Designing a minibinder against a Campylobacter protein of the redoxin superfamily

Target sequence: MKKLIILSIFLTIFSGCQNENHHMSINDPVGIDTVYESGKLKIKGQNSPFVVFFFSATCGACSEQVPSLIELGKKFKNVKFIGIMGNSQGFDKDMKILKEKGVDFLTISSPKSVDYFSNAVGGIYGVPATFLFDKDGKIVKKYIGLTSKNIIEKDIKSLL

Starting binder: GYGAIQLFAKTKEQLEKAKQEFLEILEENGYEPVEPEDYDYDIKEDENYIYLDYYYKPKKKQQ

Predicted starting complex, target first:
Amino acid sequence: MKKLIILSIFLTIFSGCQNENHHMSINDPVGIDTVYESGKLKIKGQNSPFVVFFFSATCGACSEQVPSLIELGKKFKNVKFIGIMGNSQGFDKDMKILKEKGVDFLTISSPKSVDYFSNAVGGIYGVPATFLFDKDGKIVKKYIGLTSKNIIEKDIKSLL
Amino acid sequence: GYGAIQLFAKTKEQLEKAKQEFLEILEENGYEPVEPEDYDYDIKEDENYIYLDYYYKPKKKQQ
Repeated sequence: MKKLIILSIFLTIFSGCQNENHHMSINDPVGIDTVYESGKLKIKGQNSPFVVFFFSATCGACSEQVPSLIELGKKFKNVKFIGIMGNSQGFDKDMKILKEKGVDFLTISSPKSVDYFSNAVGGIYGVPATFLFDKDGKIVKKYIGLTSKNIIEKDIKSLL
Repeated sequence: GYGAIQLFAKTKEQLEKAKQEFLEILEENGYEPVEPEDYDYDIKEDENYIYLDYYYKPKKKQQ
């Protein structure tokens, strides 16, 4: 019964190694931690709906989607927006691309993390692609290709 | 308004399958592909993937 502190230390160490996937971000010094289980994607510390936006560094059509998502992120402060940028051009160039696009939400471009998120949504073979998750980490809508802001906005409102 | 997507796959067969799946989505949502001769539909590739930029528009309504 006097092992509570030691047990807490051990649980933290093992839980972090076994149950957690850490994703470094190109524009956020902390990144995010996720668990993918039973077809659901959970983000540590997130208890609201969230949006995962797949794009690539060299995709022109993806650039046209970004302003809509930035506006939605400003409107819905309790909805987390996460960018998954494929075809990384290297850290410095990826940062320039995000700055040029004006992306203000957390974005991940590490190839391992991109593959992780792609697998979590059933595979990606086209960008832009946007996925709306409910608070339990279940996909409730997917938008393949350039999609109207109004369509995405309406669907977000229906979850809140 | 126009829509756009960049499809990608590791093989030509997978790219064609991705294209067919996307065309079904377009049809269901009242869109049609833009396949003009003036558009660059050339397949592009790098060491990892084959890419196809694809453009689409709302289906025309008679007036």

All structures and binding outcomes here come from computer prediction, not measurement.

The first step changes the binder's Tyr2 to Phe and Ile5 to Leu. Tyr2, in a loop, grazes the target's Leu146, while Ile5, in the first strand, rests against the target's Gly126, Val127 and Gly145. With these changes in place, predicted binding falls. The complex is too uncertain to read contacts from, so the cause is unclear, and the starting binder remains the working design.

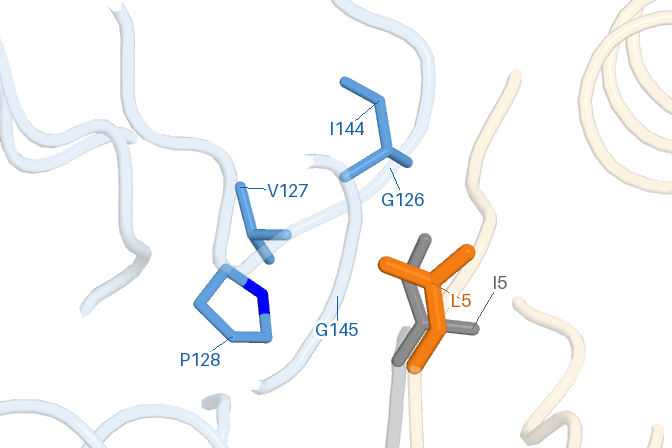
Ile5 to Leu near the target's Gly126, Val127 and Gly145, with the old side chain gray, the new one orange and target residues blue. These views use one predicted model apiece and draw its polar contacts as dashes; the text follows the consensus of the predictions, so the two can differ.

The next step changes Gln6 to Ile and Tyr56 to Thr. Gln6 touches the target's Cys59 and shares a backbone hydrogen bond with its Val127. Tyr56, in the fourth strand, hydrogen-bonds to the backbone of the target's Leu146. The substitutions reduce predicted affinity and are dropped. No reliable arrangement emerges, though Thr is probably too short to replace Tyr's bond.

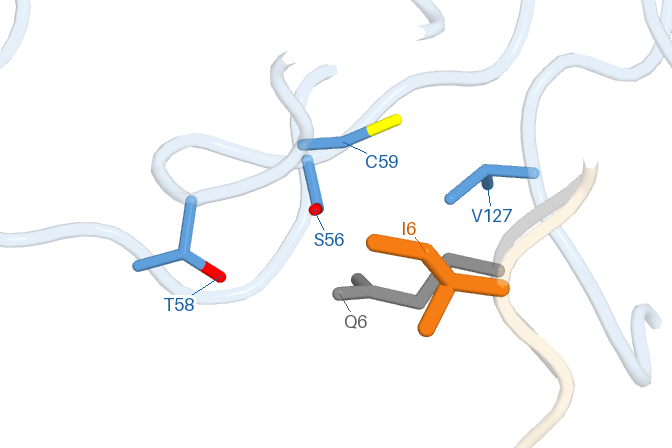
Gln6 to Ile near the target's Cys59 and Val127.

Tyr2 to Phe returns alongside Leu7 to Glu, at a strand position lying against the target's Tyr125. The binder is now predicted to bind less readily, and the pair is discarded. Its placement is uncertain, but a charged carboxylate may be a poor partner for an aromatic ring.

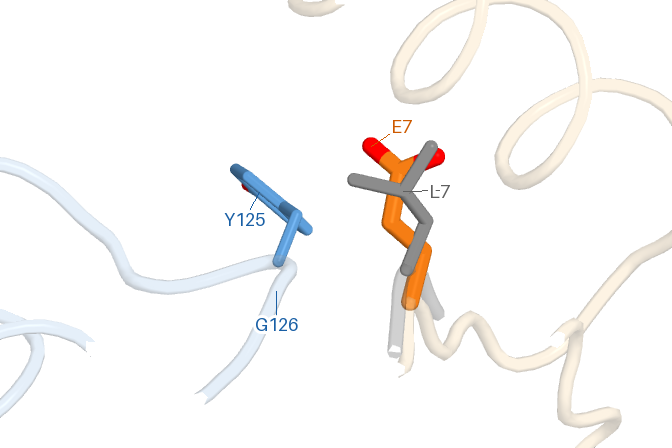
Leu7 to Glu near the target's Tyr125 and Gly126.

Next come Phe8 to Leu and Tyr56 to Glu. Phe8 covers the target's loop from Ile124 to Val127 and bonds backbone to backbone with Tyr125; Tyr56 supplies the bond to the target's Leu146. With both changes in place, computed binding falls, so neither stays. There is no dependable structure to show which lost ring matters more.

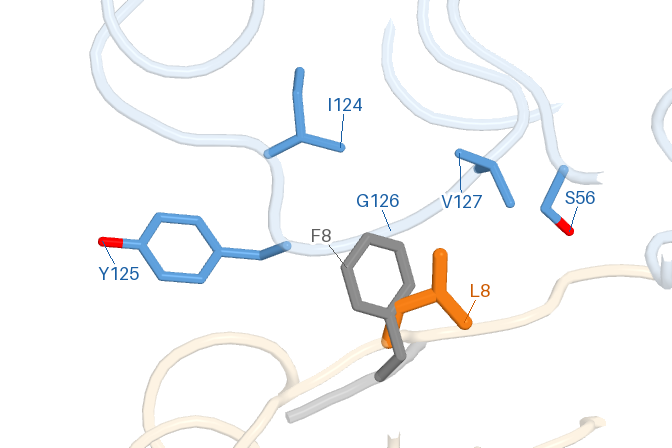
Phe8 to Leu near the target's Ile124 to Val127.

The following step changes Gln6 to Met, beside the target's Cys59, and Ile25 to Tyr, where the binder's first helix meets the target's Ile144. The substitutions greatly enhance predicted affinity, and this becomes the working design. Met6 keeps the earlier contacts and adds packing against the target's Val127. Tyr25 reaches the target's Tyr143 and hydrogen-bonds to the backbone of Ile144, while the binder's Phe22 gains contact with the target's Tyr125. Flexible, nonpolar Met plausibly suits the cysteine and valine, and Tyr offers both a broad ring and a hydroxyl, but the credit cannot be divided.

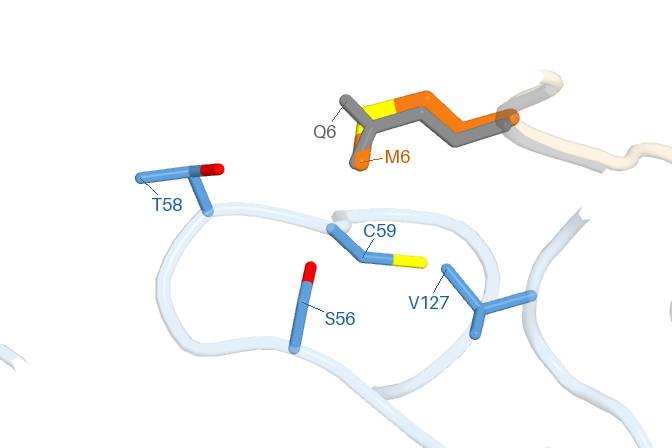
Gln6 to Met near the target's Cys59 and Val127.

Gly3 to Phe is then paired with Glu21 to Ile. Gly3, in the first strand, has no steady target contact, and helical Glu21 leans on the target's Tyr125. The binder is now predicted to bind more readily, and both changes join the working design. Phe3 only brushes the target's Leu146, and Ile21 still meets Tyr125, so the contacts explain little. A nonpolar neighbor may suit that ring, or replacing flexible glycine may steady the strand.

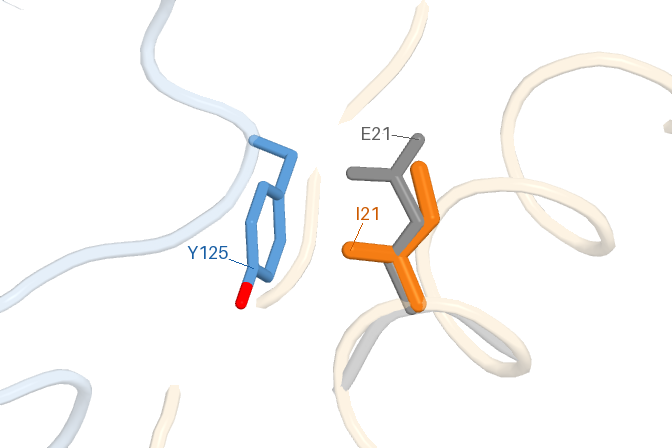
Glu21 to Ile beside the target's Tyr125.

The next changes are Phe8 to Glu and Phe22 to Tyr. Phe8 now covers the target's Ile124, Tyr125 and Gly126, and helical Phe22 touches its Tyr125 and Ile144. With these in place, predicted binding falls sharply, and both are dropped. Glu8 retains only the backbone bond, Tyr22 retains only Ile144, and the binder's Tyr56 loses its hold on the target. The backbone bond apparently cannot make up for the lost packing.

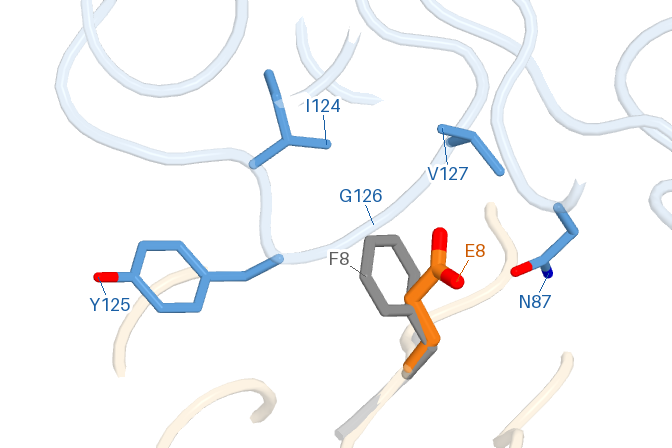
Phe8 to Glu near the target's Ile124 to Val127.

Ile5 to Met comes with Asp46 to Lys. Ile5 now nestles among the target's Gly126, Val127, Ile144 and Gly145, while Asp46, in the third strand, skims its Asn87. The substitutions greatly reduce modelled affinity and are set aside. Met5 trades the target's Gly145 for Pro128, and Lys46 has no steady contact. The binder's Tyr49 gains a bond to the target's Asn87, but Ala4 loses its backbone bond to the target's Leu146, and Phe22 and Tyr56 lose some packing. Unbranched Met may seat the strand differently.

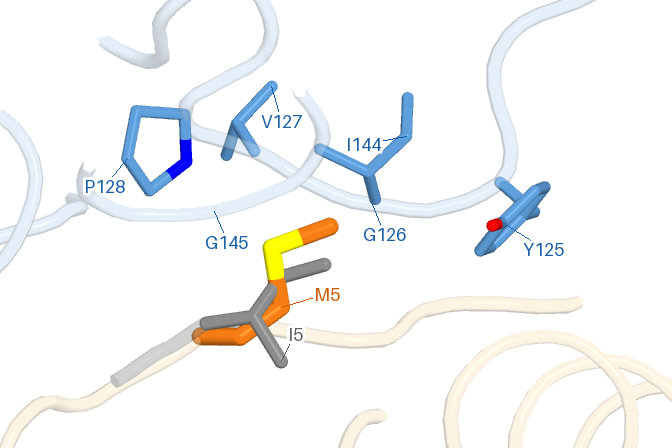
Ile5 to Met near the target's Val127, Pro128, Ile144 and Gly145.

Another step changes Ala4 to Leu and Met6 to Phe. Ala4 bonds through its backbone to the target's Leu146, and Met6 lies against its Cys59 and Val127. The binder is now predicted to bind far less readily, so the working design stands. No trustworthy complex results; the bulkier side chains may crowd a closely fitted strand.

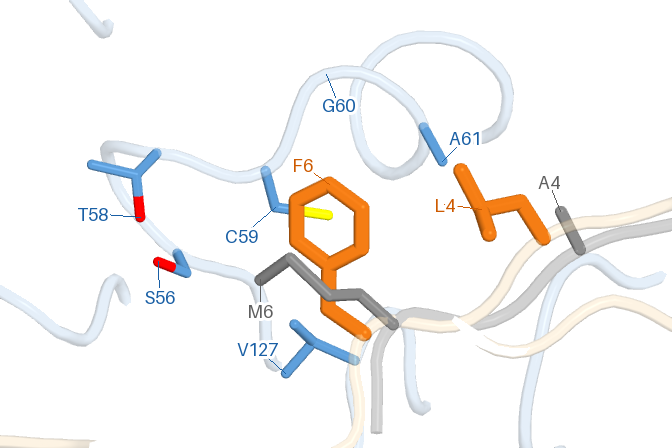
Met6 to Phe and Ala4 to Leu near the target's Cys59, Ala61 and Val127.

Next are Tyr31 to Met and Tyr51 to Asp. Tyr31, in the second strand, grazes the target's Ile151, and Tyr51, in the fourth, hydrogen-bonds to its Asn87. With these changes in place, computed binding falls steeply, and neither is kept. Both positions lose steady contact, Ala4 loses its backbone bond, and Ile5 and Tyr56 lose some packing. Asp probably cannot reach as far as Tyr, and the wider losses suggest a shifted binder.

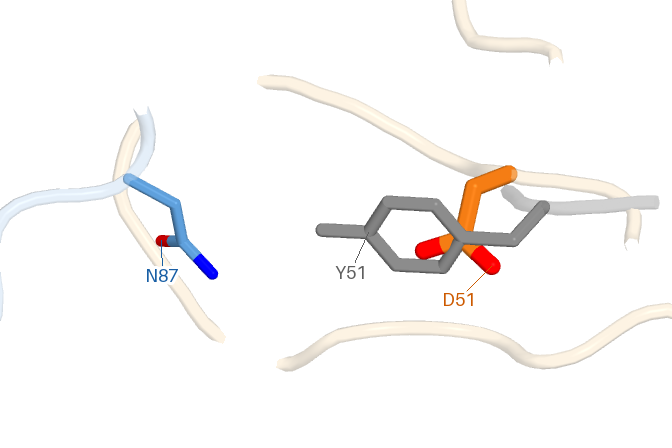
Tyr51 to Asp near the target's Asn87.

Phe8 to Val is then tried with Phe22 to Tyr, altering both phenylalanines that touch the target's Tyr125. The substitutions sharply reduce predicted affinity and are discarded. Val8 keeps only the backbone bond, while Tyr22 preserves Phe's contacts. The binder's Ala4 gains packing against the target's Leu146, but Tyr56 lets go. Since Val falls short much as Glu does, position 8 seems to need size and shape as well as nonpolar character, though Tyr22 accompanies both.

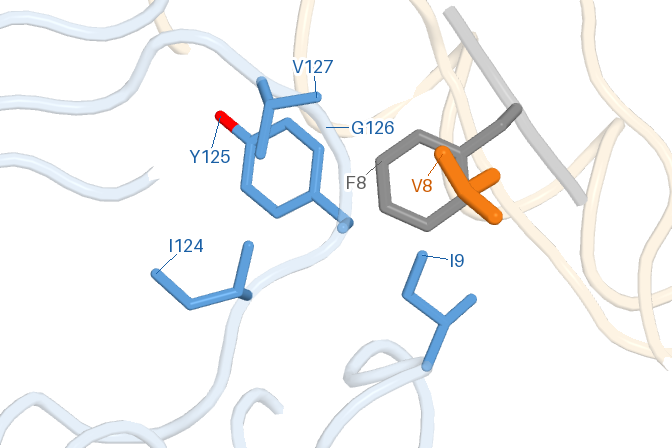
Phe8 to Val near the target's Ile124 to Val127.

The next step changes Phe22 to Ile and Tyr56 to Phe. Phe22 bridges the target's Tyr125 and Ile144, while Tyr56 rests on its Gly145 and bonds to the Leu146 backbone. The binder is now expected to bind far less readily, and the pair is dropped. The structure is unreliable, but Phe56 lacks the hydroxyl for that bond, and Ile22 may span less surface.

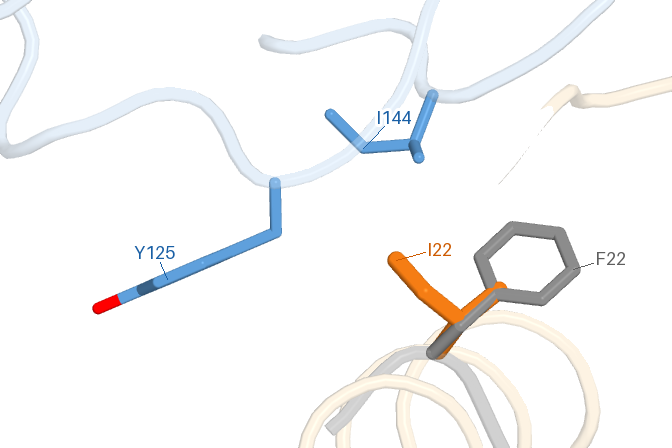
Phe22 to Ile near the target's Tyr125 and Ile144.

Phe8 to Leu returns, on the target's Ile124 to Gly126 loop, with Tyr25 to Phe, at the position that touches its Tyr143 and bonds to the Ile144 backbone. With these in place, predicted binding falls sharply, so neither stays. The binder cannot be placed with confidence. Losing either the ring at 8 or the hydroxyl at 25 could be responsible.

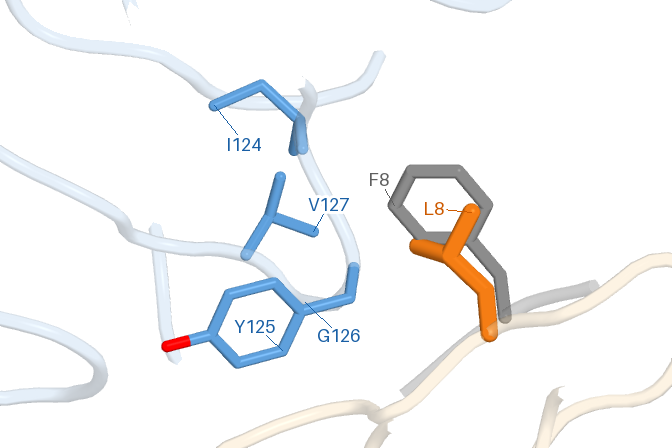
Phe8 to Leu near the target's Ile124, Tyr125 and Gly126.

Then come Ile5 to Tyr and Met6 to Val, neighbors that both touch the target's Val127. The substitutions greatly reduce computed affinity and are set aside. No dependable contacts can be read, but Tyr may be too large for the space beside the target's Gly126 and Gly145, and Val too short to reach its Cys59.

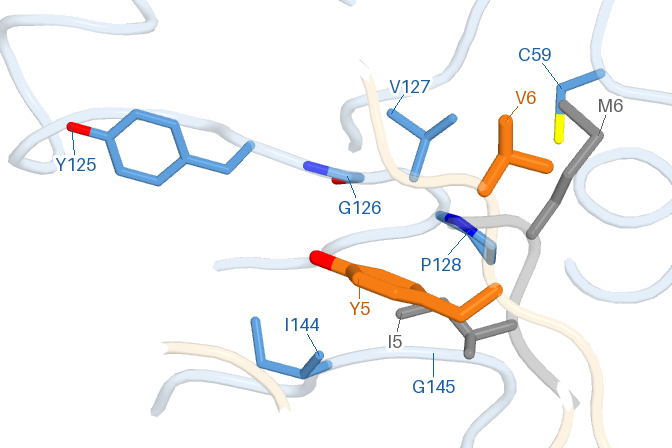
Ile5 to Tyr and Met6 to Val near the target's Cys59, Gly126, Val127 and Gly145.

The following step changes Phe3 to Glu, at the light contact with the target's Leu146, and Phe8 to Met, on the loop around its Tyr125. The binder is now predicted to bind far less readily, and both are dropped. Glu3 still brushes Leu146. Met8 keeps the backbone bond but packs against the target's Val127 instead of Ile124 to Gly126, and the binder's Tyr25 and Tyr56 lose some packing. A flexible chain seems a poor substitute for the flat ring.

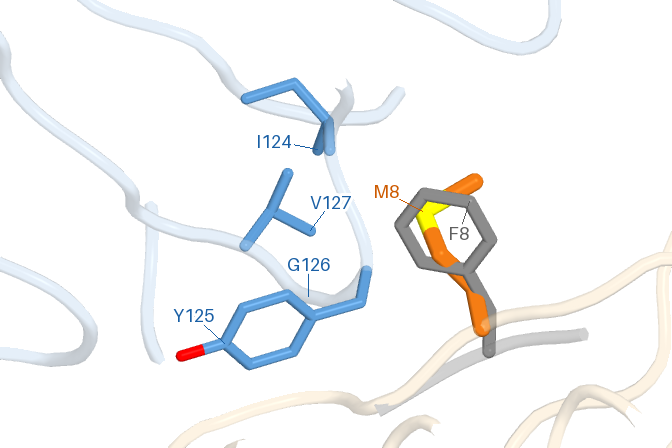
Phe8 to Met near the target's Ile124 to Val127.

Ile5 to Glu is paired with Ala18 to Gly. Ile5 spans the target's Gly126, Val127, Ile144 and Gly145, and helical Ala18 sits against its Tyr125. With these in place, modelled binding falls steeply, and the working design stands. Glu5 bonds to the target's Val127 backbone but leaves Ile144 and Gly145, and Gly18 hardly meets Tyr125. The binder's Ala4 loses its bond, and Phe22 and Tyr25 lose some packing. Burying a charge is probably costly, and glycine may loosen the helix.

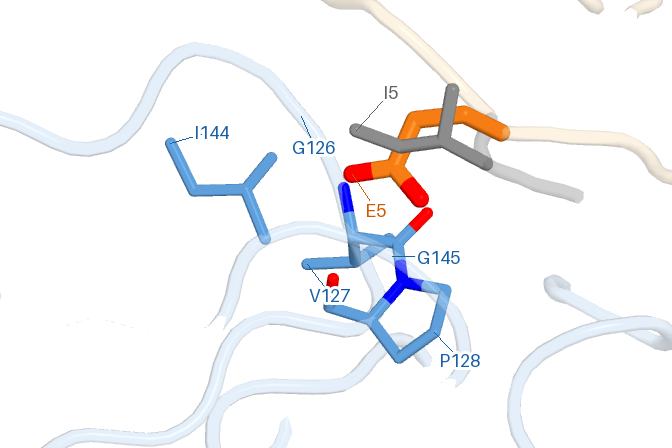
Ile5 to Glu near the target's Gly126, Val127, Ile144 and Gly145.

Next are Phe3 to Asn, by the target's Leu146, and Leu7 to Met, against its Tyr125. The substitutions reduce predicted affinity and are discarded. Asn3 keeps the faint contact, Met7 only skims the target's Tyr125 and Gly126, and the binder's Ile5, Tyr25 and Tyr56 lose some packing. Branched Leu may fit the ring more snugly.

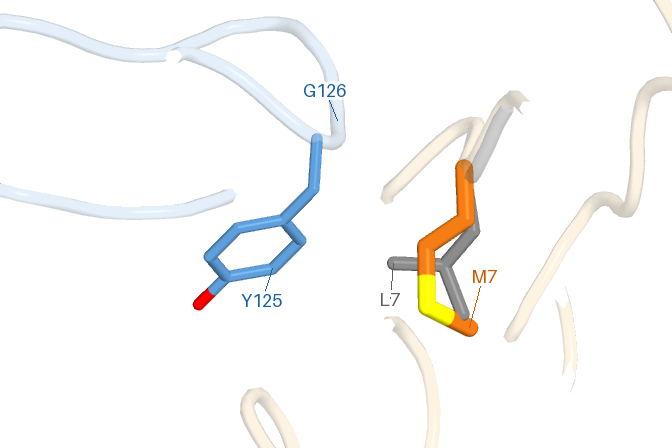
Leu7 to Met near the target's Tyr125 and Gly126.

Another step changes Tyr51 to Phe and Tyr56 to Thr, the residues bonded to the target's Asn87 and Leu146 respectively. The binder is now expected to bind far less readily, so neither is kept. Phe51 merely grazes Asn87, and Thr56 has no steady contact. The binder's Ala4 gains packing against the target's Leu146, but Ile5, Phe22 and Tyr25 each lose some. Both bonds probably need a hydroxyl at the end of a long side chain.

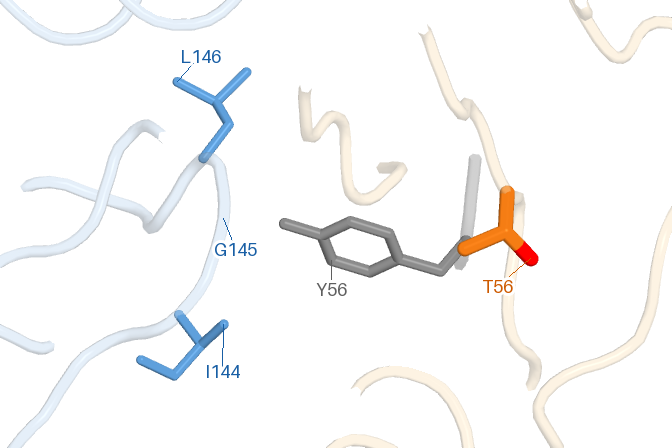
Tyr56 to Thr near the target's Gly145 and Leu146.

Ala4 to Val then comes with Tyr56 to Arg, both at positions bonded to the backbone of the target's Leu146. With these in place, predicted binding falls sharply, and they are dropped. Val4 keeps its bond and the binder's Phe3 gains the target's Ala61 and Pro128, but Arg56 finds no steady contact. Length and hydrogen-bond donors alone do not seem to replace Tyr.

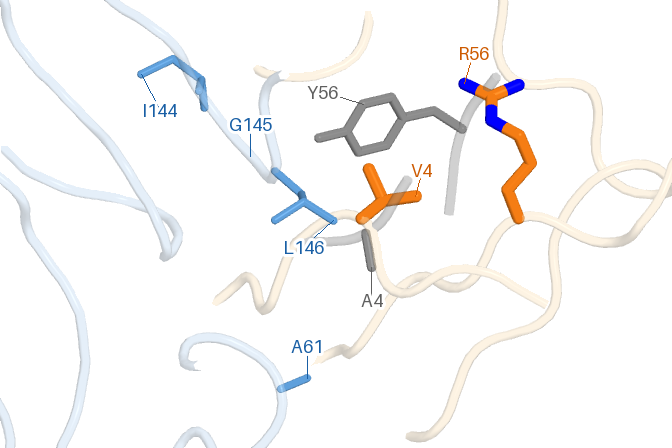
Ala4 to Val and Tyr56 to Arg near the target's Ala61, Gly145 and Leu146.

The best design carries Gly3 to Phe, Gln6 to Met, Glu21 to Ile and Ile25 to Tyr. It is predicted to bind far better than the starting binder, with a confidently modelled interface.

Final binder: GYFAIMLFAKTKEQLEKAKQIFLEYLEENGYEPVEPEDYDYDIKEDENYIYLDYYYKPKKKQQ

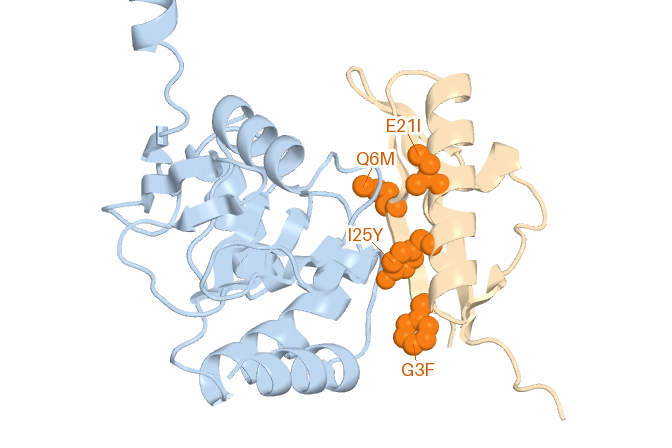
The whole final complex, with the target pale blue, the binder pale orange and side chains that differ from the start as orange spheres.

Because every step pairs changes, preferences at single positions remain inferences. The predictions favor a binder strand whose backbone bonds at positions 4, 6 and 8 to the target's Leu146, Val127 and Tyr125. Along it, they favor small Ala4, branched Ile5 between the target's Val127 and Ile144, flexible Met6 against its Cys59, and aromatic Phe8 over its Ile124 to Gly126 loop. The target's Tyr125 appears to suit nonpolar neighbors, supplied by the binder's Leu7, Ala18, Ile21 and Phe22.

The predictions also favor tyrosines at binder positions 25, 51 and 56, hydrogen-bonding to the target's Ile144 backbone, Asn87 side of the site and Leu146 backbone respectively. They argue against removing those hydroxyls, placing charge at 5, 7 or 8, giving up the ring at 8, or adding bulk at 4 to 6.